A phenylalanine on a helix, just beyond a short loop, is the landmark of this site on an XRE family transcriptional regulator from Pantoea. The binder is a nanobody of 112 residues, numbered sequentially along its chain rather than by an antibody scheme. All structures and binding outcomes here are computed predictions, and none comes from an experiment.

Target sequence: MDEHESVGRFLASLLAEYDMSVDKFCRRSGLREHEVRLILRDVMTVTPALAEKLGRVLYSPGFWLVRQAMSELRKLSHDS

Starting nanobody: EVQLVESGGGLVQAGGSLRLSCVASGITVETSPLAWYRQPPGNERDWVATILLELIFYADSVKGRFTVSRDNAKNTLYLQMNSLEPEDTATYYCWDDIDQIWGQGTLVTVSS

Backbone model:
Amino acid sequence: MDEHESVGRFLASLLAEYDMSVDKFCRRSGLREHEVRLILRDVMTVTPALAEKLGRVLYSPGFWLVRQAMSELRKLSHDS
Amino acid sequence: EVQLVESGGGLVQAGGSLRLSCVASGITVETSPLAWYRQPPGNERDWVATILLELIFYADSVKGRFTVSRDNAKNTLYLQMNSLEPEDTATYYCWDDIDQIWGQGTLVTVSS
């Protein structure tokens, strides 16, 4: 249940759903390709600045901040 | 069908307060990712705040002055705006992130 809720997996599913390449997403959002790649790999935390750019194209800035916060809370409470 | 209806806008003096309402139908406010946006005259819509479950985030420009809340029984989202400044003058919109639906907006004018 938990792994499909990562920010990176969610972003990947949205890009696939909309048939949007990373290049096109970069052009629309103003994100740089390496930023997008790091987000997709769950390596880069979604900061307010990144959330603003993500929210230009997909959902809203606050939506991405909420998803990042939920991901962090899940990591803090992770037990198997 | 999803509908969002904003109300509570009006003219207020700088330093004053105003509470906006967004009544939702077709969705459940308690569990929906909802946002407030505002569009100053002649400008683009700016994100103000987002709520989902117990998580609330604010744009830097309104932190400490604006508070989002909801009344689940009335399926209504609120925006309490305090310490209003002329720069807060805008049409305020409720936004449903999932269905990508806007309300019609409610005008807030803050006089100096």

Each step makes one replacement in the template, the best design so far, and is compared with it.

## Step 1: D97F

What happens when an aromatic ring takes the place of the binder's CDR3 aspartate?

Prediction: D97F is expected to diminish binding. D97 lies against target Y59 and F63 and hydrogen-bonds to target S60, including its backbone. A phenylalanine side chain cannot make those bonds, which may explain why the variant has no reliable placement.

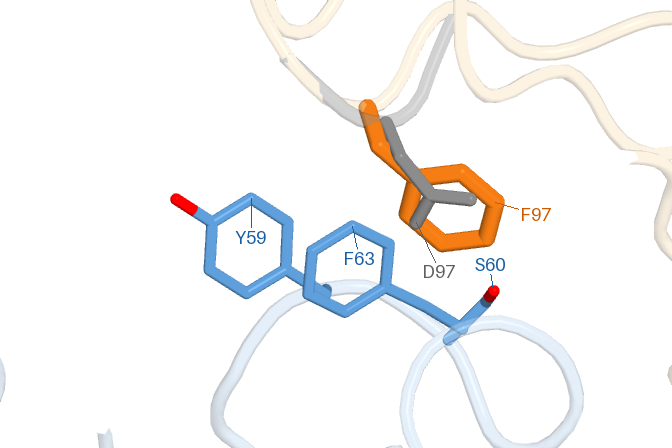
D97F overlaid on the template's pose, with the old side chain gray, the new one orange and target Y59, S60 and F63 blue. The close-ups each come from a single predicted structure, whose polar contacts are dashed; the text follows the consensus of the predictions, so the two can differ.

## Step 2: A35K

How does lysine fare at this CDR1 position?

Prediction: Modelled binding diminishes with A35K. The alanine only grazes target S60, and the variant's binding mode is uncertain. There may be little room here for a long, charged chain.

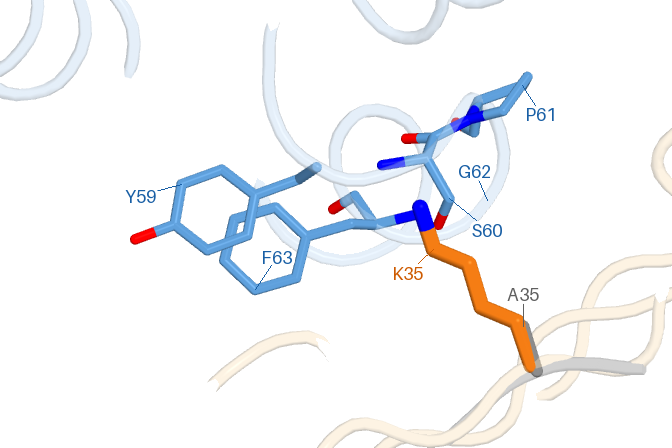
A35K overlaid on the template's pose, near target Y59 through F63.

## Step 3: L55M

What does exchanging leucine for methionine do in CDR2?

Prediction: L55M is predicted to diminish binding. L55 rests on V66 and M70 of the target helix, whereas the variant finds no dependable fit. Methionine is also hydrophobic, but its flexible chain may offer a less firm surface.

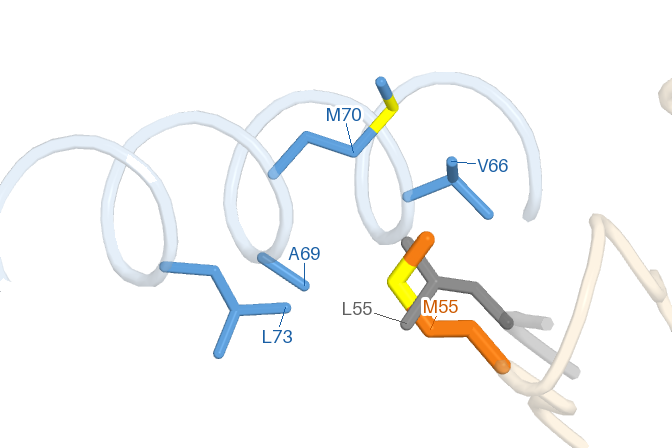
L55M with target V66, A69, M70 and L73.

## Step 4: Q100R

What follows from a positive charge at this CDR3 position?

Prediction: Computed binding diminishes with Q100R. The glutamine merely brushes target Y59, and with arginine the complex cannot be placed with confidence. So slight a contact does not explain the loss.

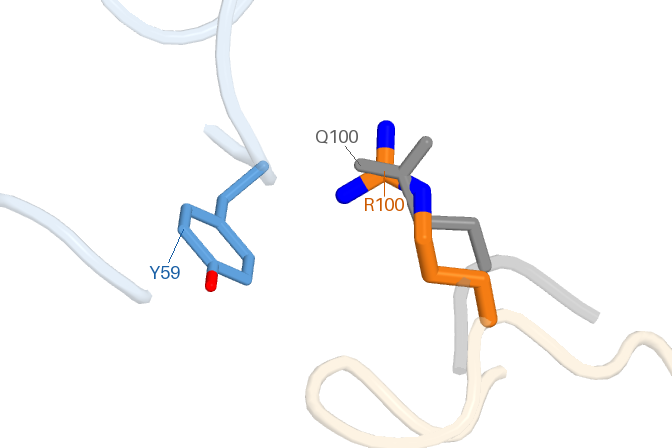
Q100R beside target Y59.

## Step 5: L55A

How does the binder respond to a shorter side chain at position 55?

Prediction: L55A should diminish binding, by the calculation. Alanine probably cannot span the distance to target V66 and M70, which leucine covers, and no clear binding mode emerges.

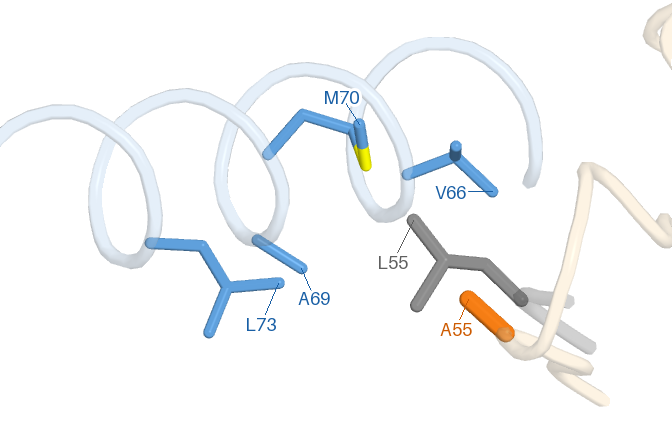
L55A with target V66, A69, M70 and L73.

## Step 6: F57D

What is the effect of aspartate in place of the CDR2 phenylalanine?

Prediction: Diminished binding is expected from F57D. The ring lies across target L65, V66 and A69, all nonpolar. Aspartate would remove that cover and bring a charge to an oily surface, a likely reason the complex becomes uncertain.

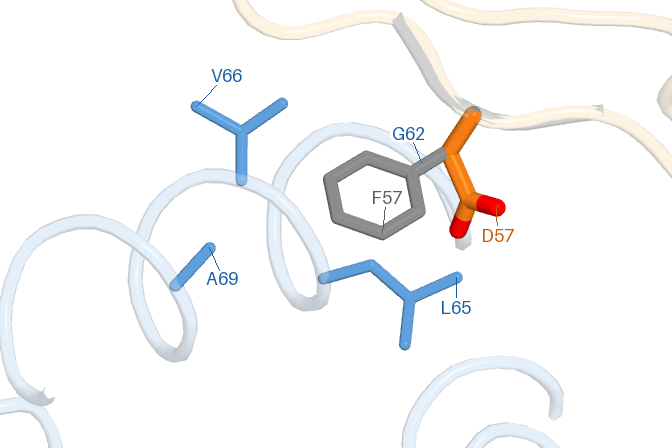
F57D overlaid on the template's pose, near target G62, L65, V66 and A69.

## Step 7: W95H

What happens when the CDR3 tryptophan becomes histidine?

Prediction: W95H is computed to diminish binding. W95 has only glancing contact with target Y59 and S60, yet the variant lacks a trustworthy placement. The large ring may support the binder's own loop, though the contacts cannot show this.

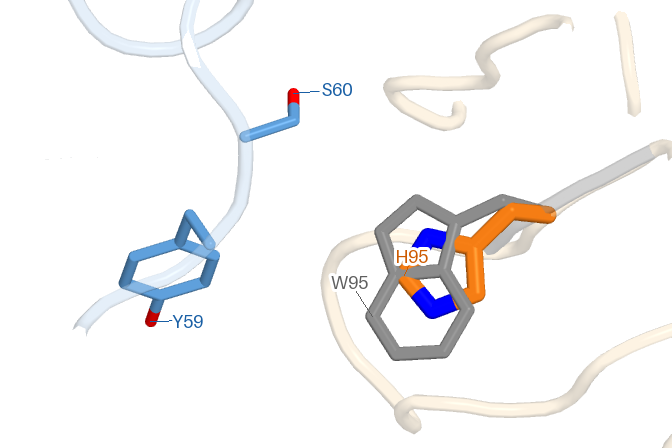
W95H overlaid on the template's pose, near target Y59 and S60.

## Step 8: T50I

How does isoleucine compare with threonine in CDR2?

Prediction: With T50I, predicted binding diminishes. T50 sits against target G62, where the lack of a side chain allows a close approach. Isoleucine is bulkier and has no hydroxyl, and either difference could account for the unsettled fit.

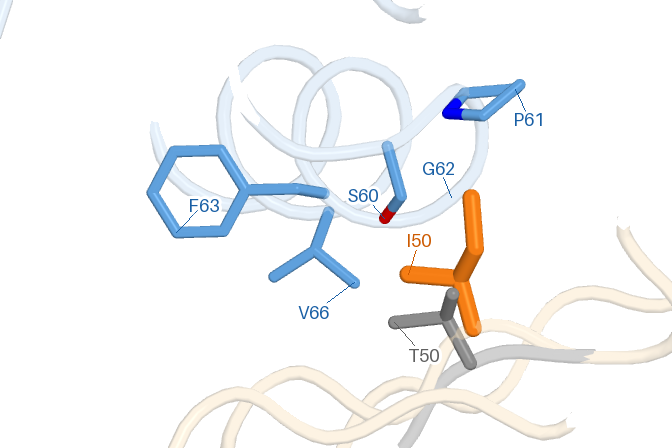
T50I overlaid on the template's pose, near target S60 through F63 and V66.

## Step 9: L52R

What does arginine do at this CDR2 position?

Prediction: L52R is expected to diminish binding. Leucine meets target V66, while the arginine variant has no convincing orientation. A positive charge probably suits neither that valine nor the target's neighboring R67.

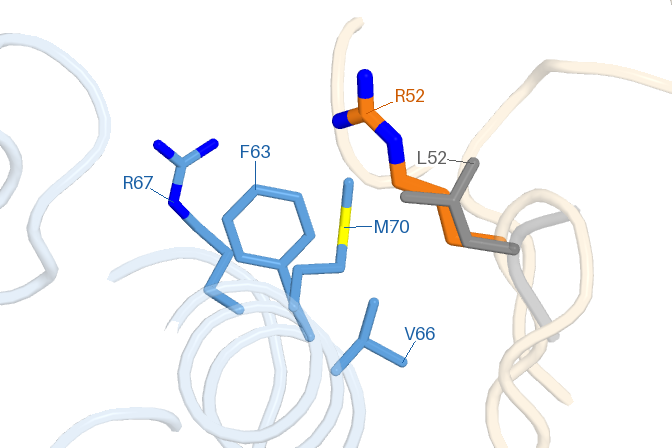
L52R overlaid on the template's pose, near target F63, V66, R67 and M70.

## Step 10: L55H

How does histidine fare at binder position 55?

Prediction: Modelled binding diminishes with L55H. Leucine's contact with target V66 and M70 gives way to an ill-defined complex. Histidine's small ring may be too polar for this hydrophobic face.

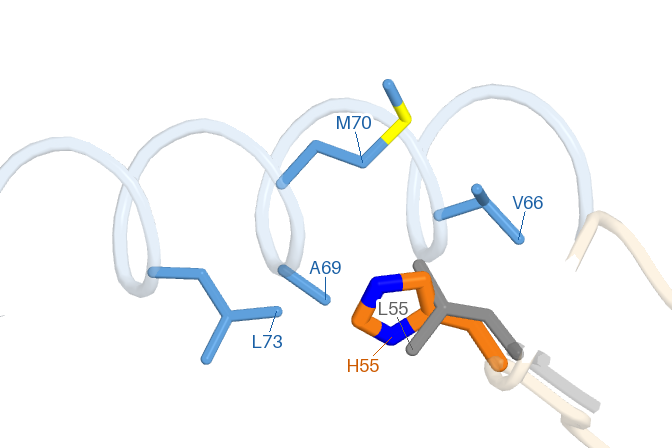
L55H with target V66, A69, M70 and L73.

## Step 11: D97N

What follows when the CDR3 aspartate becomes its neutral amide?

Prediction: D97N is predicted to diminish binding, and its placement is unreliable. Asparagine has nearly the same shape but loses the charge and exchanges an acceptor oxygen for a donor group. This suggests that the hydrogen bonds to target S60 depend on the carboxylate.

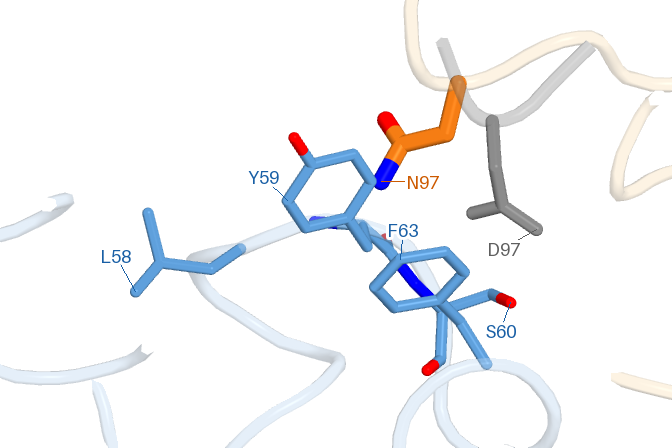
D97N overlaid on the template's pose, near target L58, Y59, S60 and F63.

## Step 12: A35R

What is the effect of arginine at binder position 35?

Prediction: A35R, like A35K, diminishes computed binding. Alanine's light touch on target S60 is replaced by no dependable arrangement. Both replacements are long and positive, so crowding and charge remain equally possible causes.

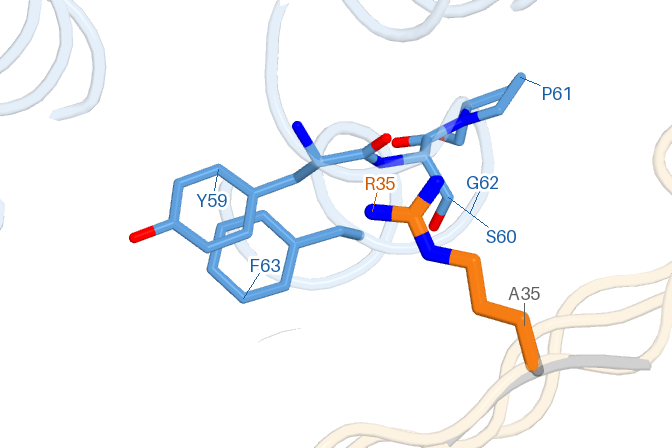
A35R overlaid on the template's pose, near target Y59 through F63.

## Step 13: L55E

How does glutamate compare with leucine at binder position 55?

Prediction: Diminished binding is forecast for L55E, with no well-defined complex. Where leucine covers target V66 and M70, a carboxylate would probably give up water without gaining a polar partner.

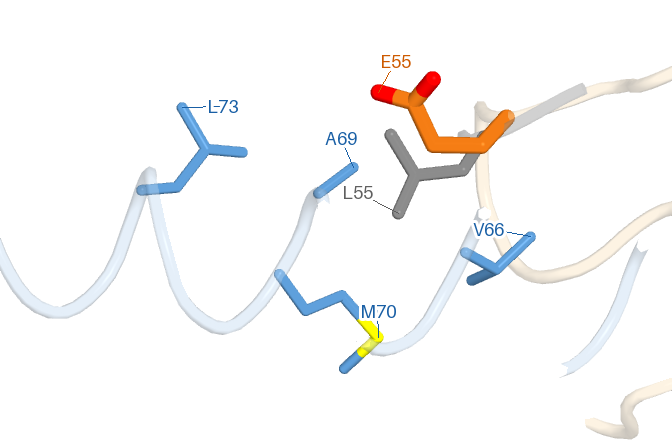
L55E with target V66, A69, M70 and L73.

## Step 14: D97V

What does a small, branched side chain do at binder position 97?

Prediction: D97V is expected to diminish binding and leaves the orientation in doubt. Valine might still lie against target Y59 and F63, but its side chain cannot hydrogen-bond to target S60. All three replacements tried here remove the carboxylate, pointing to that group as the requirement.

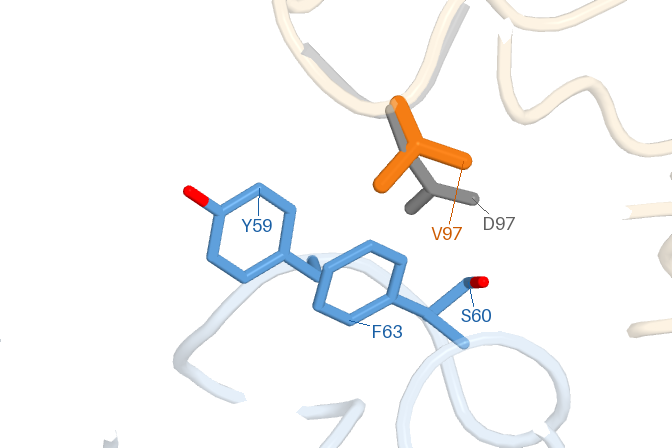
D97V overlaid on the template's pose, near target Y59, S60 and F63.

## Step 15: L55Y

How does tyrosine fare at binder position 55?

Prediction: L55Y is predicted to boost binding. Tyrosine keeps leucine's contacts with target V66 and M70 and extends to A69 and L73, farther along the helix. Binder T50 also gains a hydrogen bond to target S60. A broad, rigid, mostly nonpolar ring seems to cover this face in a way that methionine, alanine, histidine and glutamate cannot. The variant becomes the template.

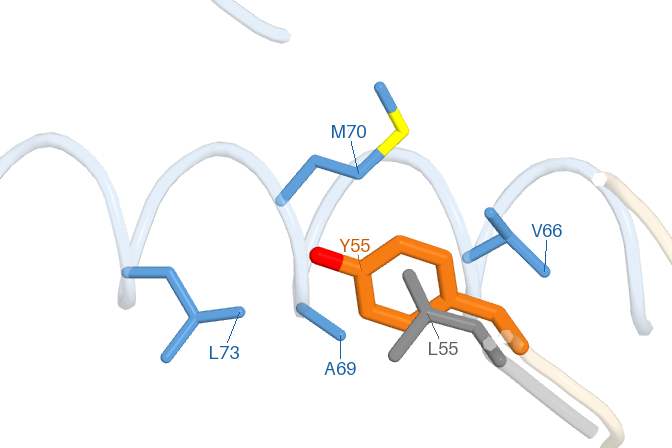
L55Y with target V66, A69, M70 and L73.

## Step 16: L53P

What happens when proline enters CDR2 of the template carrying Y55?

Prediction: L53P sharply diminishes modelled binding, and no credible placement remains. L53 has no lasting contact with the target, so lost packing is an unlikely cause. Proline restricts the backbone and may distort the loop that presents binder L52 and Y55. The template keeps L53.

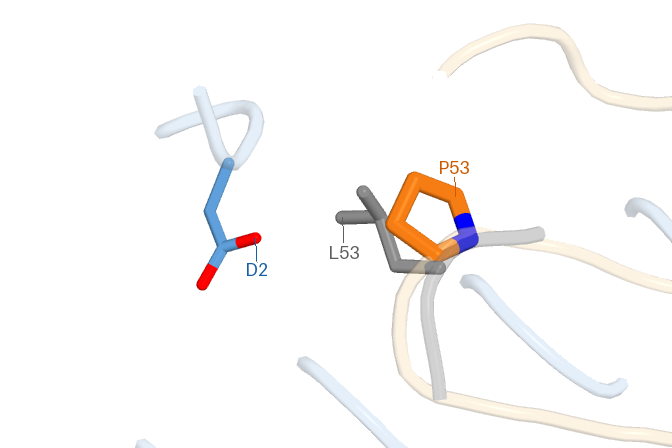
L53P overlaid on the template's pose, near target D2.

## Step 17: L52Y

What is the effect of tyrosine at binder position 52?

Prediction: A large boost in binding is computed for L52Y. Leucine rests only on target V66, while tyrosine also reaches target M1 and M70. The ring probably helps by covering more nonpolar surface without the charge that arginine brought. The template now carries Y52 and Y55.

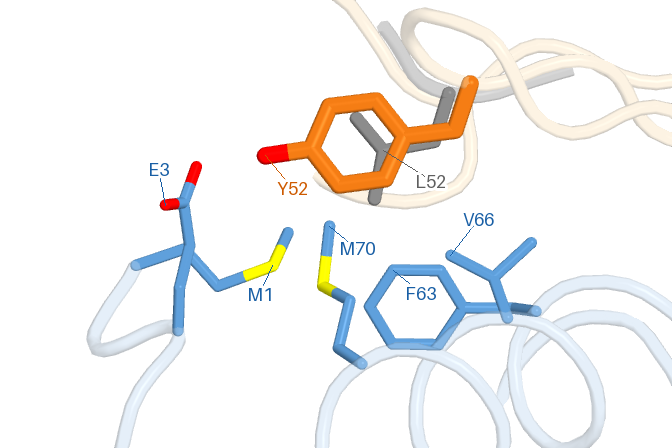
L52Y with target M1, E3, F63, V66 and M70.

## Step 18: P33Y

How does tyrosine compare with the CDR1 proline?

Prediction: P33Y is expected to boost binding. In the template, proline touches target M1 and F63, whereas tyrosine lies on F63 and V66. Elsewhere, binder T50 loses its hydrogen bond to target S60, binder Y52 leaves target M1, and binder D97 stops packing against S60 while still hydrogen-bonding to it. Better coverage of the helix apparently outweighs these losses, and Y33 is kept.

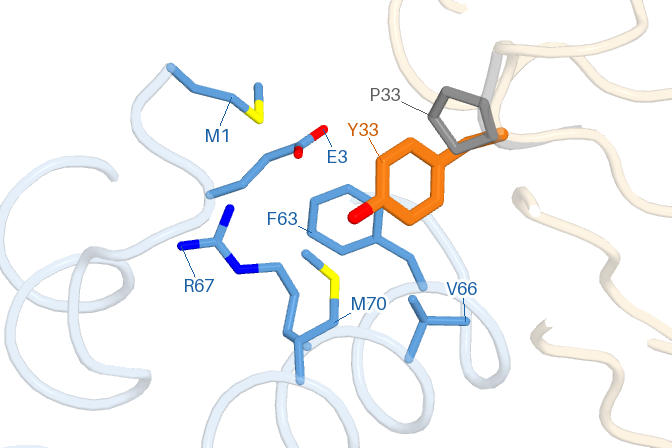
P33Y with target M1, E3, F63, V66, R67 and M70.

## The resulting design

The best design combines L55Y, L52Y and P33Y. It is predicted to bind far better than the starting nanobody, with a confidently modelled interface.

Final nanobody: EVQLVESGGGLVQAGGSLRLSCVASGITVETSYLAWYRQPPGNERDWVATIYLEYIFYADSVKGRFTVSRDNAKNTLYLQMNSLEPEDTATYYCWDDIDQIWGQGTLVTVSS

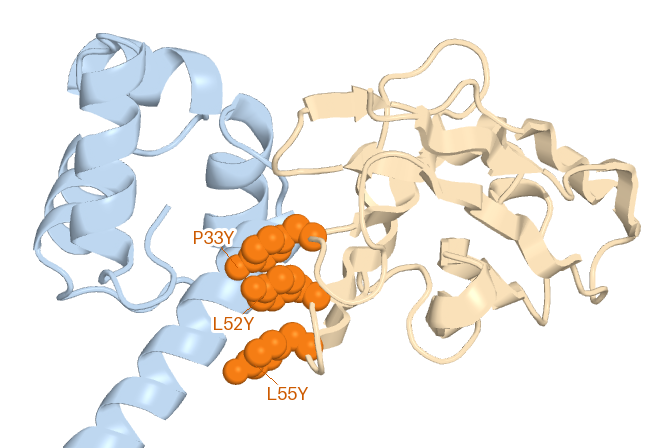
The whole final complex, with the target pale blue, the binder pale orange and the side chains that differ from the start as orange spheres.

## What this target wants

The predictions favor broad aromatic side chains over the target's hydrophobic helix face. Binder Y33, Y52, Y55 and F57 all meet target V66. From there, Y33 extends to target F63, Y52 to M70, Y55 to A69, M70 and L73, and F57 to L65. In the final model, Y52 also lies against target E3 and hydrogen-bonds to it, showing the use of a ring with a polar tip.

At the target loop, the predictions favor aspartate at binder position 97, hydrogen-bonded to S60 and lying against Y59 and F63. Small residues, A35 and T50, are preferred to the larger ones tried, and W95 and Q100 are best retained despite their faint starting contacts. Framework Y37 on target S60, framework W47 on target P61 and G62, and binder I98 on target M1 complete the interface, though none was varied.

The predictions argue against losing the carboxylate at binder position 97, placing proline at 53, or using the charged residues tried at 35, 52, 55, 57 and 100. At 55, they also disfavor a small, flexible or strongly polar side chain.